The target was an archaeal glutaredoxin, a member of a family of small redox proteins. The site was a patch of helix, strand and loop, and the binder was a nanobody, numbered here sequentially along its chain.

The target sequence: MSRRVNILLQKDKVDFVLFATSTCPFCHKAKNLLSQSKLSWKSHDVRKNQKLQMEVIQMTGQRTVPAVFDTRGETPQFIGGFDDLHEFLRIEFGGEKKRGFLARFFGF

The starting nanobody: EVQLVESGGGVVQPGGSLRLSCVASRISVSTNTMAWYRQTPGNQRDWLATILKSGNQLYADSVKGRFTVSRDNAKNTVYLQMNSLRPEDTALYYCRDEKDGYWGQGTLVTVSS

Computed backbone of the complex, before any changes:
Amino acid sequence: MSRRVNILLQKDKVDFVLFATSTCPFCHKAKNLLSQSKLSWKSHDVRKNQKLQMEVIQMTGQRTVPAVFDTRGETPQFIGGFDDLHEFLRIEFGGEKKRGFLARFFGF
Amino acid sequence: EVQLVESGGGVVQPGGSLRLSCVASRISVSTNTMAWYRQTPGNQRDWLATILKSGNQLYADSVKGRFTVSRDNAKNTVYLQMNSLRPEDTALYYCRDEKDGYWGQGTLVTVSS
């Protein structure tokens, strides 16, 4: 079913796994946001792998890149695209002081 | 002002099920990230589940597979379906608007034989 995706979600011991393309601006924004948040990540390019791309879409329902997964827990969880990741990390680092700090750091 | 009103709490035996509701006003659950938390006396509120603006659902490991968060946009309501309840799920349950940090007043769930 989603065997390729599940293998890649568990392959590396990182905080987040992304399915992306090299030319995608929001994919670059997602990677930058994770790095500035001191969160590790691994990206897998789907442009040259149609079977992988279709598995990501089937598993998540999201047809666009980046497709971002939180892999810190016992089982991976699908976050969404860049906007979802941004909102998720804002909530995780919550509070007025933390939000102000992140906005200054990331330019948001 | 924004109001979040939880309901559906009660007393249930271990292994039982409850569905909690959170009716929102002055915000739209379809365009806000909404979450469920719980609190036992003397402890911080523990995050349980989130439904993102996109509709994607996230769960704490402790409830994954047992709890399901969902929403009904027409009723402006968020739900928490709780199955296979355990005594350690006994708590005051809160919904939260994660955009602006508003909390409901909570609904009590007691799991006891």

The target's helix presented Asp84, Glu87, Phe88, Arg90 and Ile91, beside a strand from Gln77 to Gly80 and a loop from Gly73 to Thr75. Every swap was in the nanobody, and the residues it contacted were the target's. Nothing was measured in a lab: structures were predicted, and each effect was judged from the computed interface.

We began with K99D in CDR3, where the lysine only grazed the target's Arg90. One would expect this mutant to bind more tightly than the start, and it became the current lead. Asp99 formed a salt bridge with Arg90, so trading a like charge for an opposite one probably explained the gain.

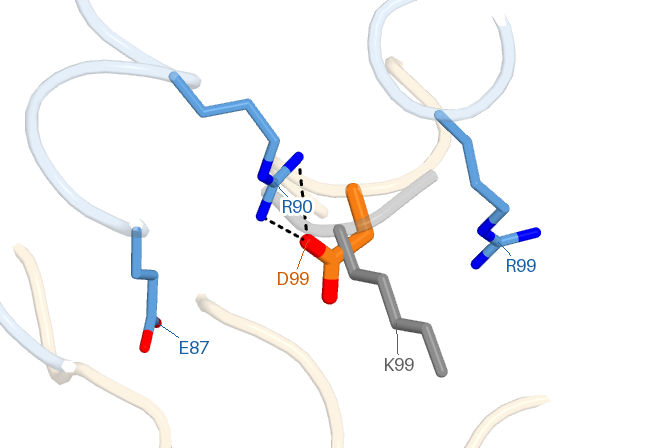
K99D near the target's Glu87, Arg90 and Arg99, with the old side chain gray, the new one orange and target residues blue. The close-ups each come from a single predicted structure, whose polar contacts are dashed; only those that persist from model to model count as bonds in the text.

Next came N32R+K53P+D99R+D100N. The binder's Asn32 and Asp100 had no steady contacts, and Asp99 held the salt bridge. Lys53, in CDR2, lay against the target's Glu87 and hydrogen-bonded to it through the backbone, near Arg90. The predicted verdict was strongly detrimental. No reliable binding mode emerged. Arginine at 99 could repel Arg90, and proline lacks a backbone NH, but neither swap was isolated.

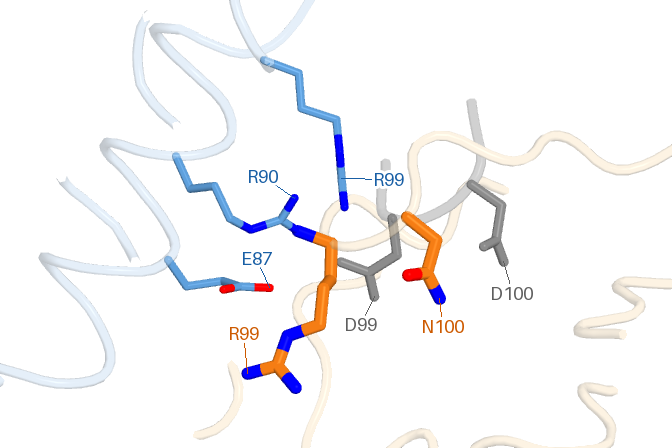
D99R and D100N near the target's Glu87, Arg90 and Arg99.

S28D+N32R+K53P+D100N again replaced Lys53 at the target's Glu87, along with three residues lacking steady contacts. It likely disfavored complex formation, by a wide margin. The model could not place it confidently even with Asp99 retained, which cast suspicion on the proline without clearing D100N.

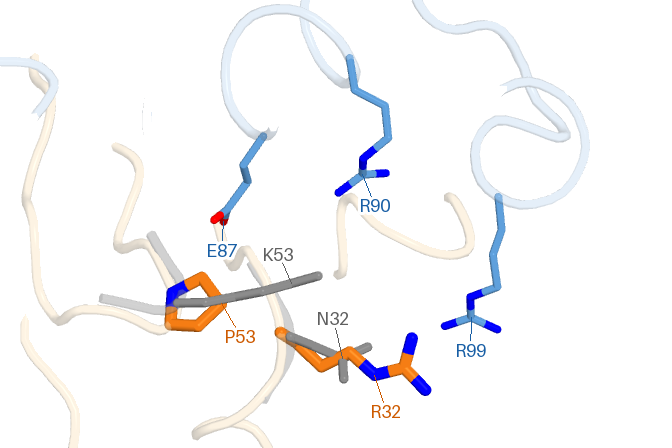
K53P and N32R overlaid on the earlier pose, with the target's Glu87, Arg90 and Arg99.

S54D changed a CDR2 serine that hydrogen-bonded to the target's Asp84. We would expect far weaker binding than with the current lead. No dependable pose remained, plausibly because a small hydrogen-bond donor had become a carboxylate facing another carboxylate.

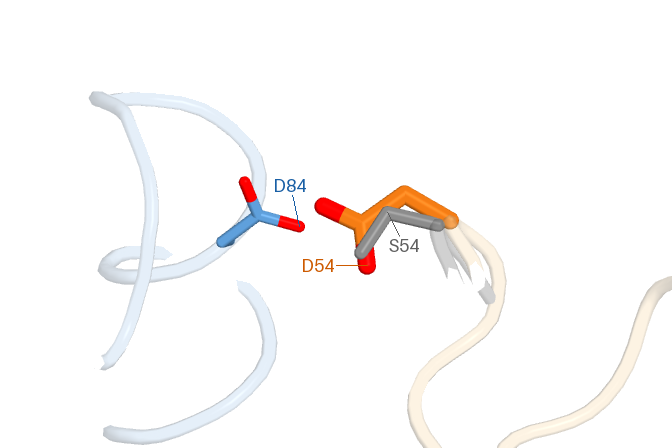
S54D overlaid on the earlier pose, beside the target's Asp84.

In T33S+L58V, the CDR1 threonine had hydrogen-bonded to the target's Glu87 and touched Ile91, while the CDR2 leucine rested on Gln77, Ile79 and Phe88. The computed verdict was beneficial, making this the current lead. Ser33 kept the hydrogen bond, and Val58 still met Gln77 and Phe88. The binder's Asp61 also no longer crowded the like-charged Glu74. Smaller side chains may have eased the fit, though neither swap could be credited alone.

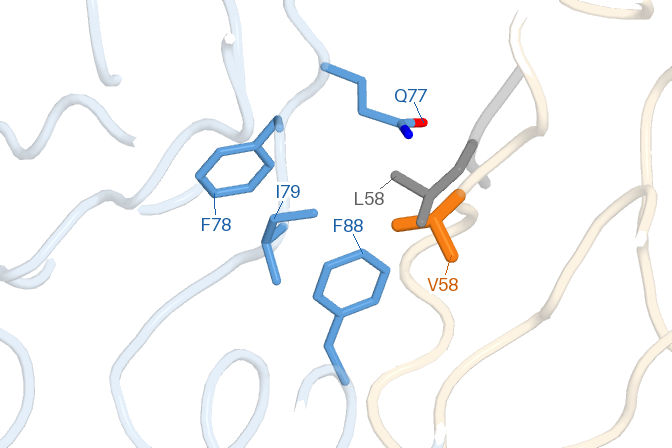
L58V among the target's Gln77, Phe78, Ile79 and Phe88.

S54Y+G101W replaced the serine bonded to the target's Asp84 and a CDR3 glycine with no steady partner. The pair likely hindered complex formation severely. The nanobody found no convincing position. Tyrosine may have been too large beside Asp84, although the tryptophan could also have contributed.

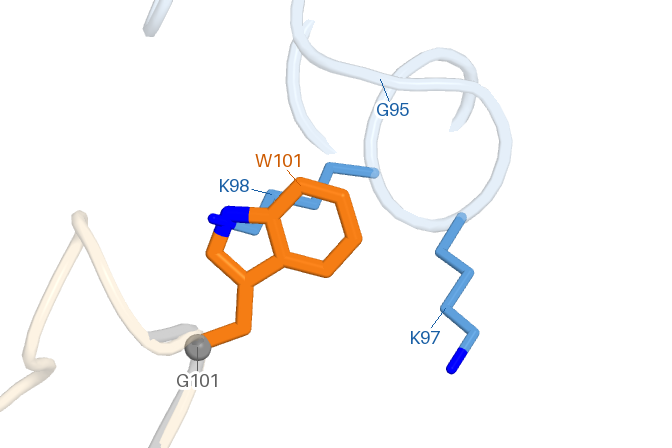
G101W overlaid on the earlier pose, near the target's Gly95, Lys97 and Lys98.

V58S altered the valine resting on the target's Gln77 and Phe88. One would expect this mutant to bind much more weakly. Ser58 hardly reached either residue, the pose shifted, and the binder's Asp61 lost its hold on Gly73 and the Glu74 backbone. This spot seemed to need nonpolar bulk, which leucine and valine had both supplied.

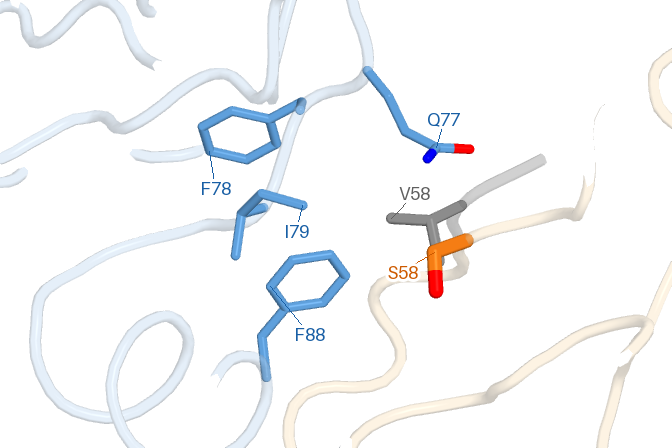
V58S with the target's Gln77, Phe78, Ile79 and Phe88.

K53D+Y59L changed the lysine against the target's Glu87 and a CDR2 tyrosine whose backbone bonded to Gln77. The prediction came back strongly detrimental, with no trustworthy pose. Aspartate might have suited nearby Arg90, but it also put an acid beside Glu87. The leucine's share was unknown.

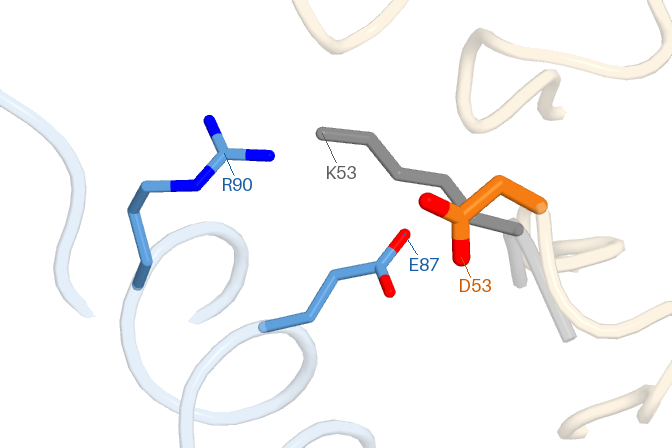
K53D overlaid on the earlier pose, near the target's Glu87 and Arg90.

E98Q+G101A lay in CDR3, where Glu98 leaned on the target's Ile91 and Gly101 had no lasting contact. It likely worked heavily against complex formation. Gln98 still touched Ile91 and Ala101 gained no partner, but the pose moved and the binder's Lys53 lost its backbone bond to Glu87. Losing either the charge or glycine's flexibility might have been responsible.

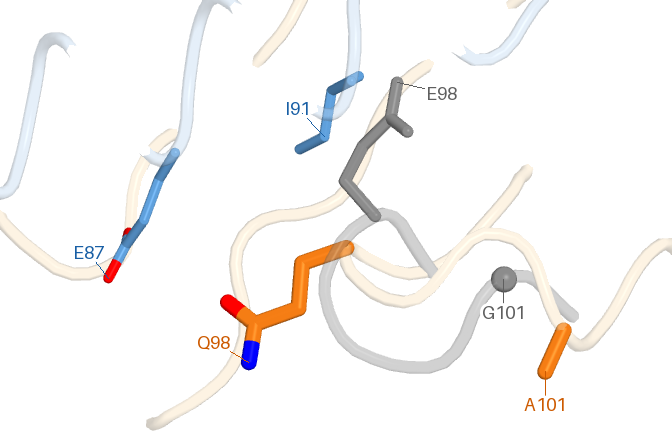
E98Q and G101A near the target's Glu87 and Ile91, with the old binder overlaid on the new pose.

N32R, on its own, replaced a CDR1 asparagine with no steady contact. We would expect it to bind about as tightly as the current lead, which stayed in place. The arginine found no partner either, suggesting that it had not driven the earlier losses.

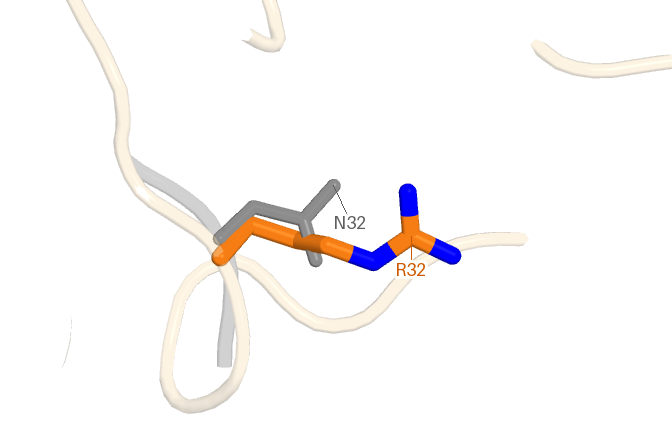
N32R, with no target residue close enough to be drawn.

In S28D+N32R+Y59F+R96K, only Tyr59 had a steady contact, its backbone bond to the target's Gln77. The modelled verdict was beneficial, and all four swaps entered the current lead. Phe59 kept that bond, which did not require the tyrosine hydroxyl, and the other three stayed out of steady contact. These contacts did not explain the gain.

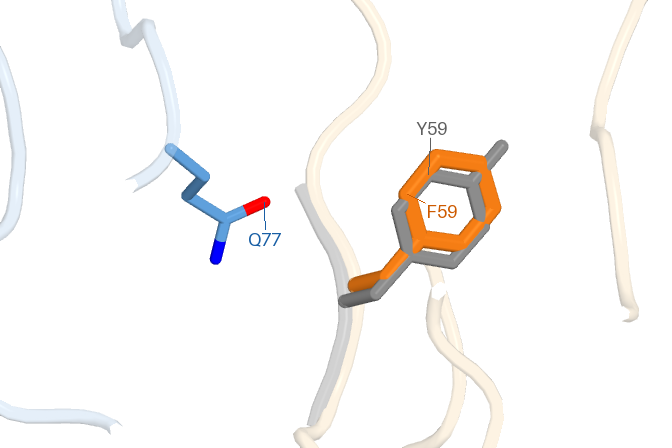
Y59F beside the target's Gln77.

S54E returned to the serine bonded to the target's Asp84. It likely disfavored complex formation sharply. As with aspartate, no credible pose appeared, so a longer side chain apparently offered no escape from the acidic surroundings.

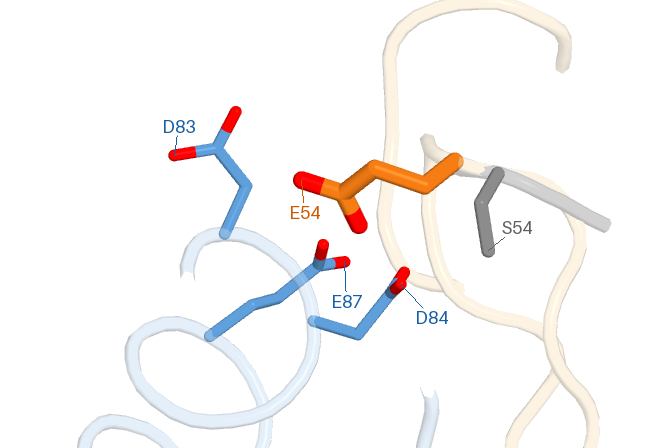
S54E overlaid on the earlier pose, near the target's Asp83, Asp84 and Glu87.

Then came L52S+Q57N+V58T+D99E. The binder's Leu52 lay on the target's Asp84 and Glu87, Gln57 brushed Gln77 and Phe78, Val58 covered Gln77, Ile79 and Phe88, and Asp99 paired with Arg90. One would expect much weaker binding. The model settled on no reliable arrangement. Making positions 52 and 58 polar may have eroded the packing, though the four swaps could not be separated.

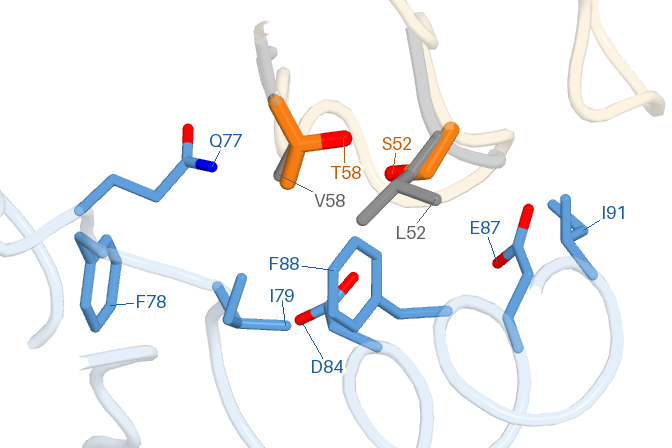
V58T and L52S overlaid on the earlier pose, with target residues including Gln77, Ile79, Asp84, Glu87 and Phe88.

T50L+L52R+S54V+F59A reworked CDR2. Thr50 had skimmed the target's Ile91, Leu52 had lain on Asp84 and Glu87, Ser54 had bonded to Asp84, and the Phe59 backbone to Gln77. The computed verdict was strongly detrimental, and the pose became uncertain. Valine could not supply serine's hydroxyl, one possible cause among several, and arginine near the target's acids was no rescue.

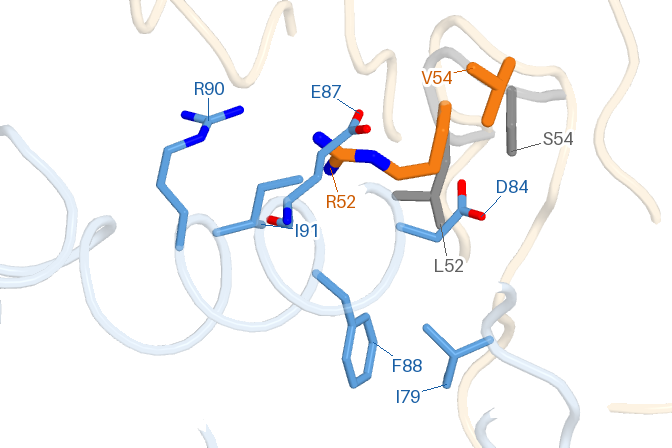
L52R and S54V overlaid on the earlier pose, with target residues including Asp84, Glu87 and Phe88.

S33N+L52F+N56Y+F59T changed Ser33, bonded to the target's Glu87, and Leu52, lying on Asp84 and Glu87. It also changed Asn56, bonded to the Ile79 backbone, and Phe59, backbone-bonded to Gln77. It likely impaired complex formation greatly. No confident placement survived, perhaps because the new rings at 52 and 56 crowded the interface, though no single swap could be blamed.

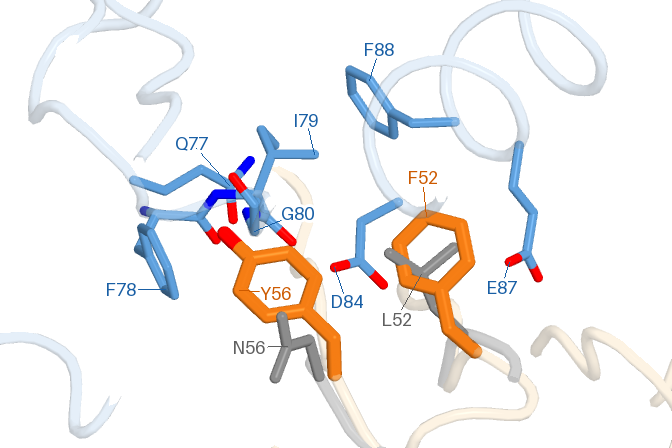
L52F and N56Y overlaid on the earlier pose, with target residues including Phe78, Ile79, Asp84 and Glu87.

F59M+E98D replaced the phenylalanine backbone-bonded to the target's Gln77 and the glutamate that touched Ile91 and now had a backbone hydrogen bond with Arg90. We would expect weaker binding than with the current lead. Met59 kept its bond and Asp98 still met Ile91, but the Arg90 bond disappeared. The shorter acid may have been the cause, although the missing ring could also have mattered.

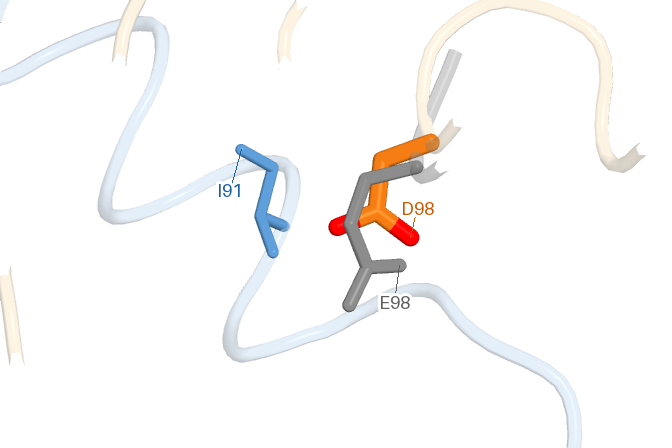
E98D beside the target's Ile91.

K53R+S54Y+V58T+E98I altered Lys53 at the target's Glu87, Ser54 at Asp84, Val58 on Gln77, Ile79 and Phe88, and Glu98 at Arg90 and Ile91. The predicted verdict was strongly detrimental, with no dependable pose. S54Y and V58T had each appeared in another heavy loss, making them reasonable but unproven suspects.

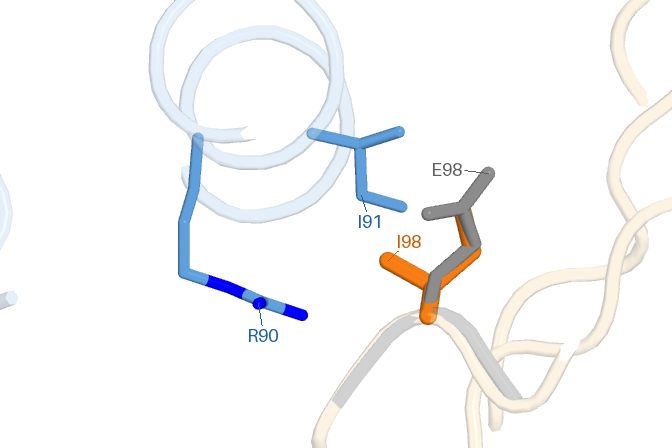
E98I overlaid on the earlier pose, near the target's Arg90 and Ile91.

The best design overall carried S28D+N32R+T33S+L58V+Y59F+R96K+K99D. It had a confidently modelled interface and was predicted to bind far better than the start.

Its sequence: EVQLVESGGGVVQPGGSLRLSCVASRIDVSTRSMAWYRQTPGNQRDWLATILKSGNQVFADSVKGRFTVSRDNAKNTVYLQMNSLRPEDTALYYCKDEDDGYWGQGTLVTVSS

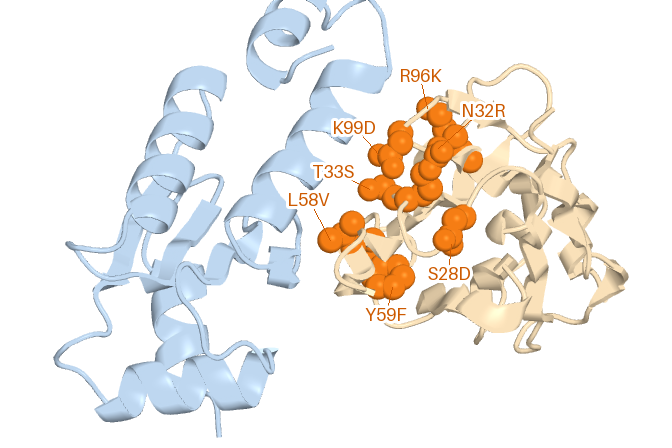
The whole final complex, with the target pale blue, the binder pale orange and side chains that differ from the start as orange spheres.

So what did this target want? Along its helix, the predictions favored a small hydroxyl at binder position 54 for Asp84 and an aspartate at 99 for Arg90. The binder's Ser33, Leu52 and Lys53 surrounded Glu87, while Glu98 met Arg90 and Ile91, although these positions were only ever changed in combination.

Along the target's strand, the predictions favored a compact nonpolar side chain at binder position 58, against Gln77, Ile79 and Phe88. The binder's Asn56 bonded to the Ile79 backbone, and position 59, whether tyrosine or phenylalanine, bonded to Gln77 through its own backbone. The framework's Asp61 and Lys64, never varied, held the target's loop at Glu74 and Thr75.

The clearest things to avoid were an acid at binder position 54 and serine at 58. On evidence from combined swaps alone, the predictions also discouraged bulk at 54, threonine at 58, and replacing Leu52, Lys53, Glu98 or Gly101.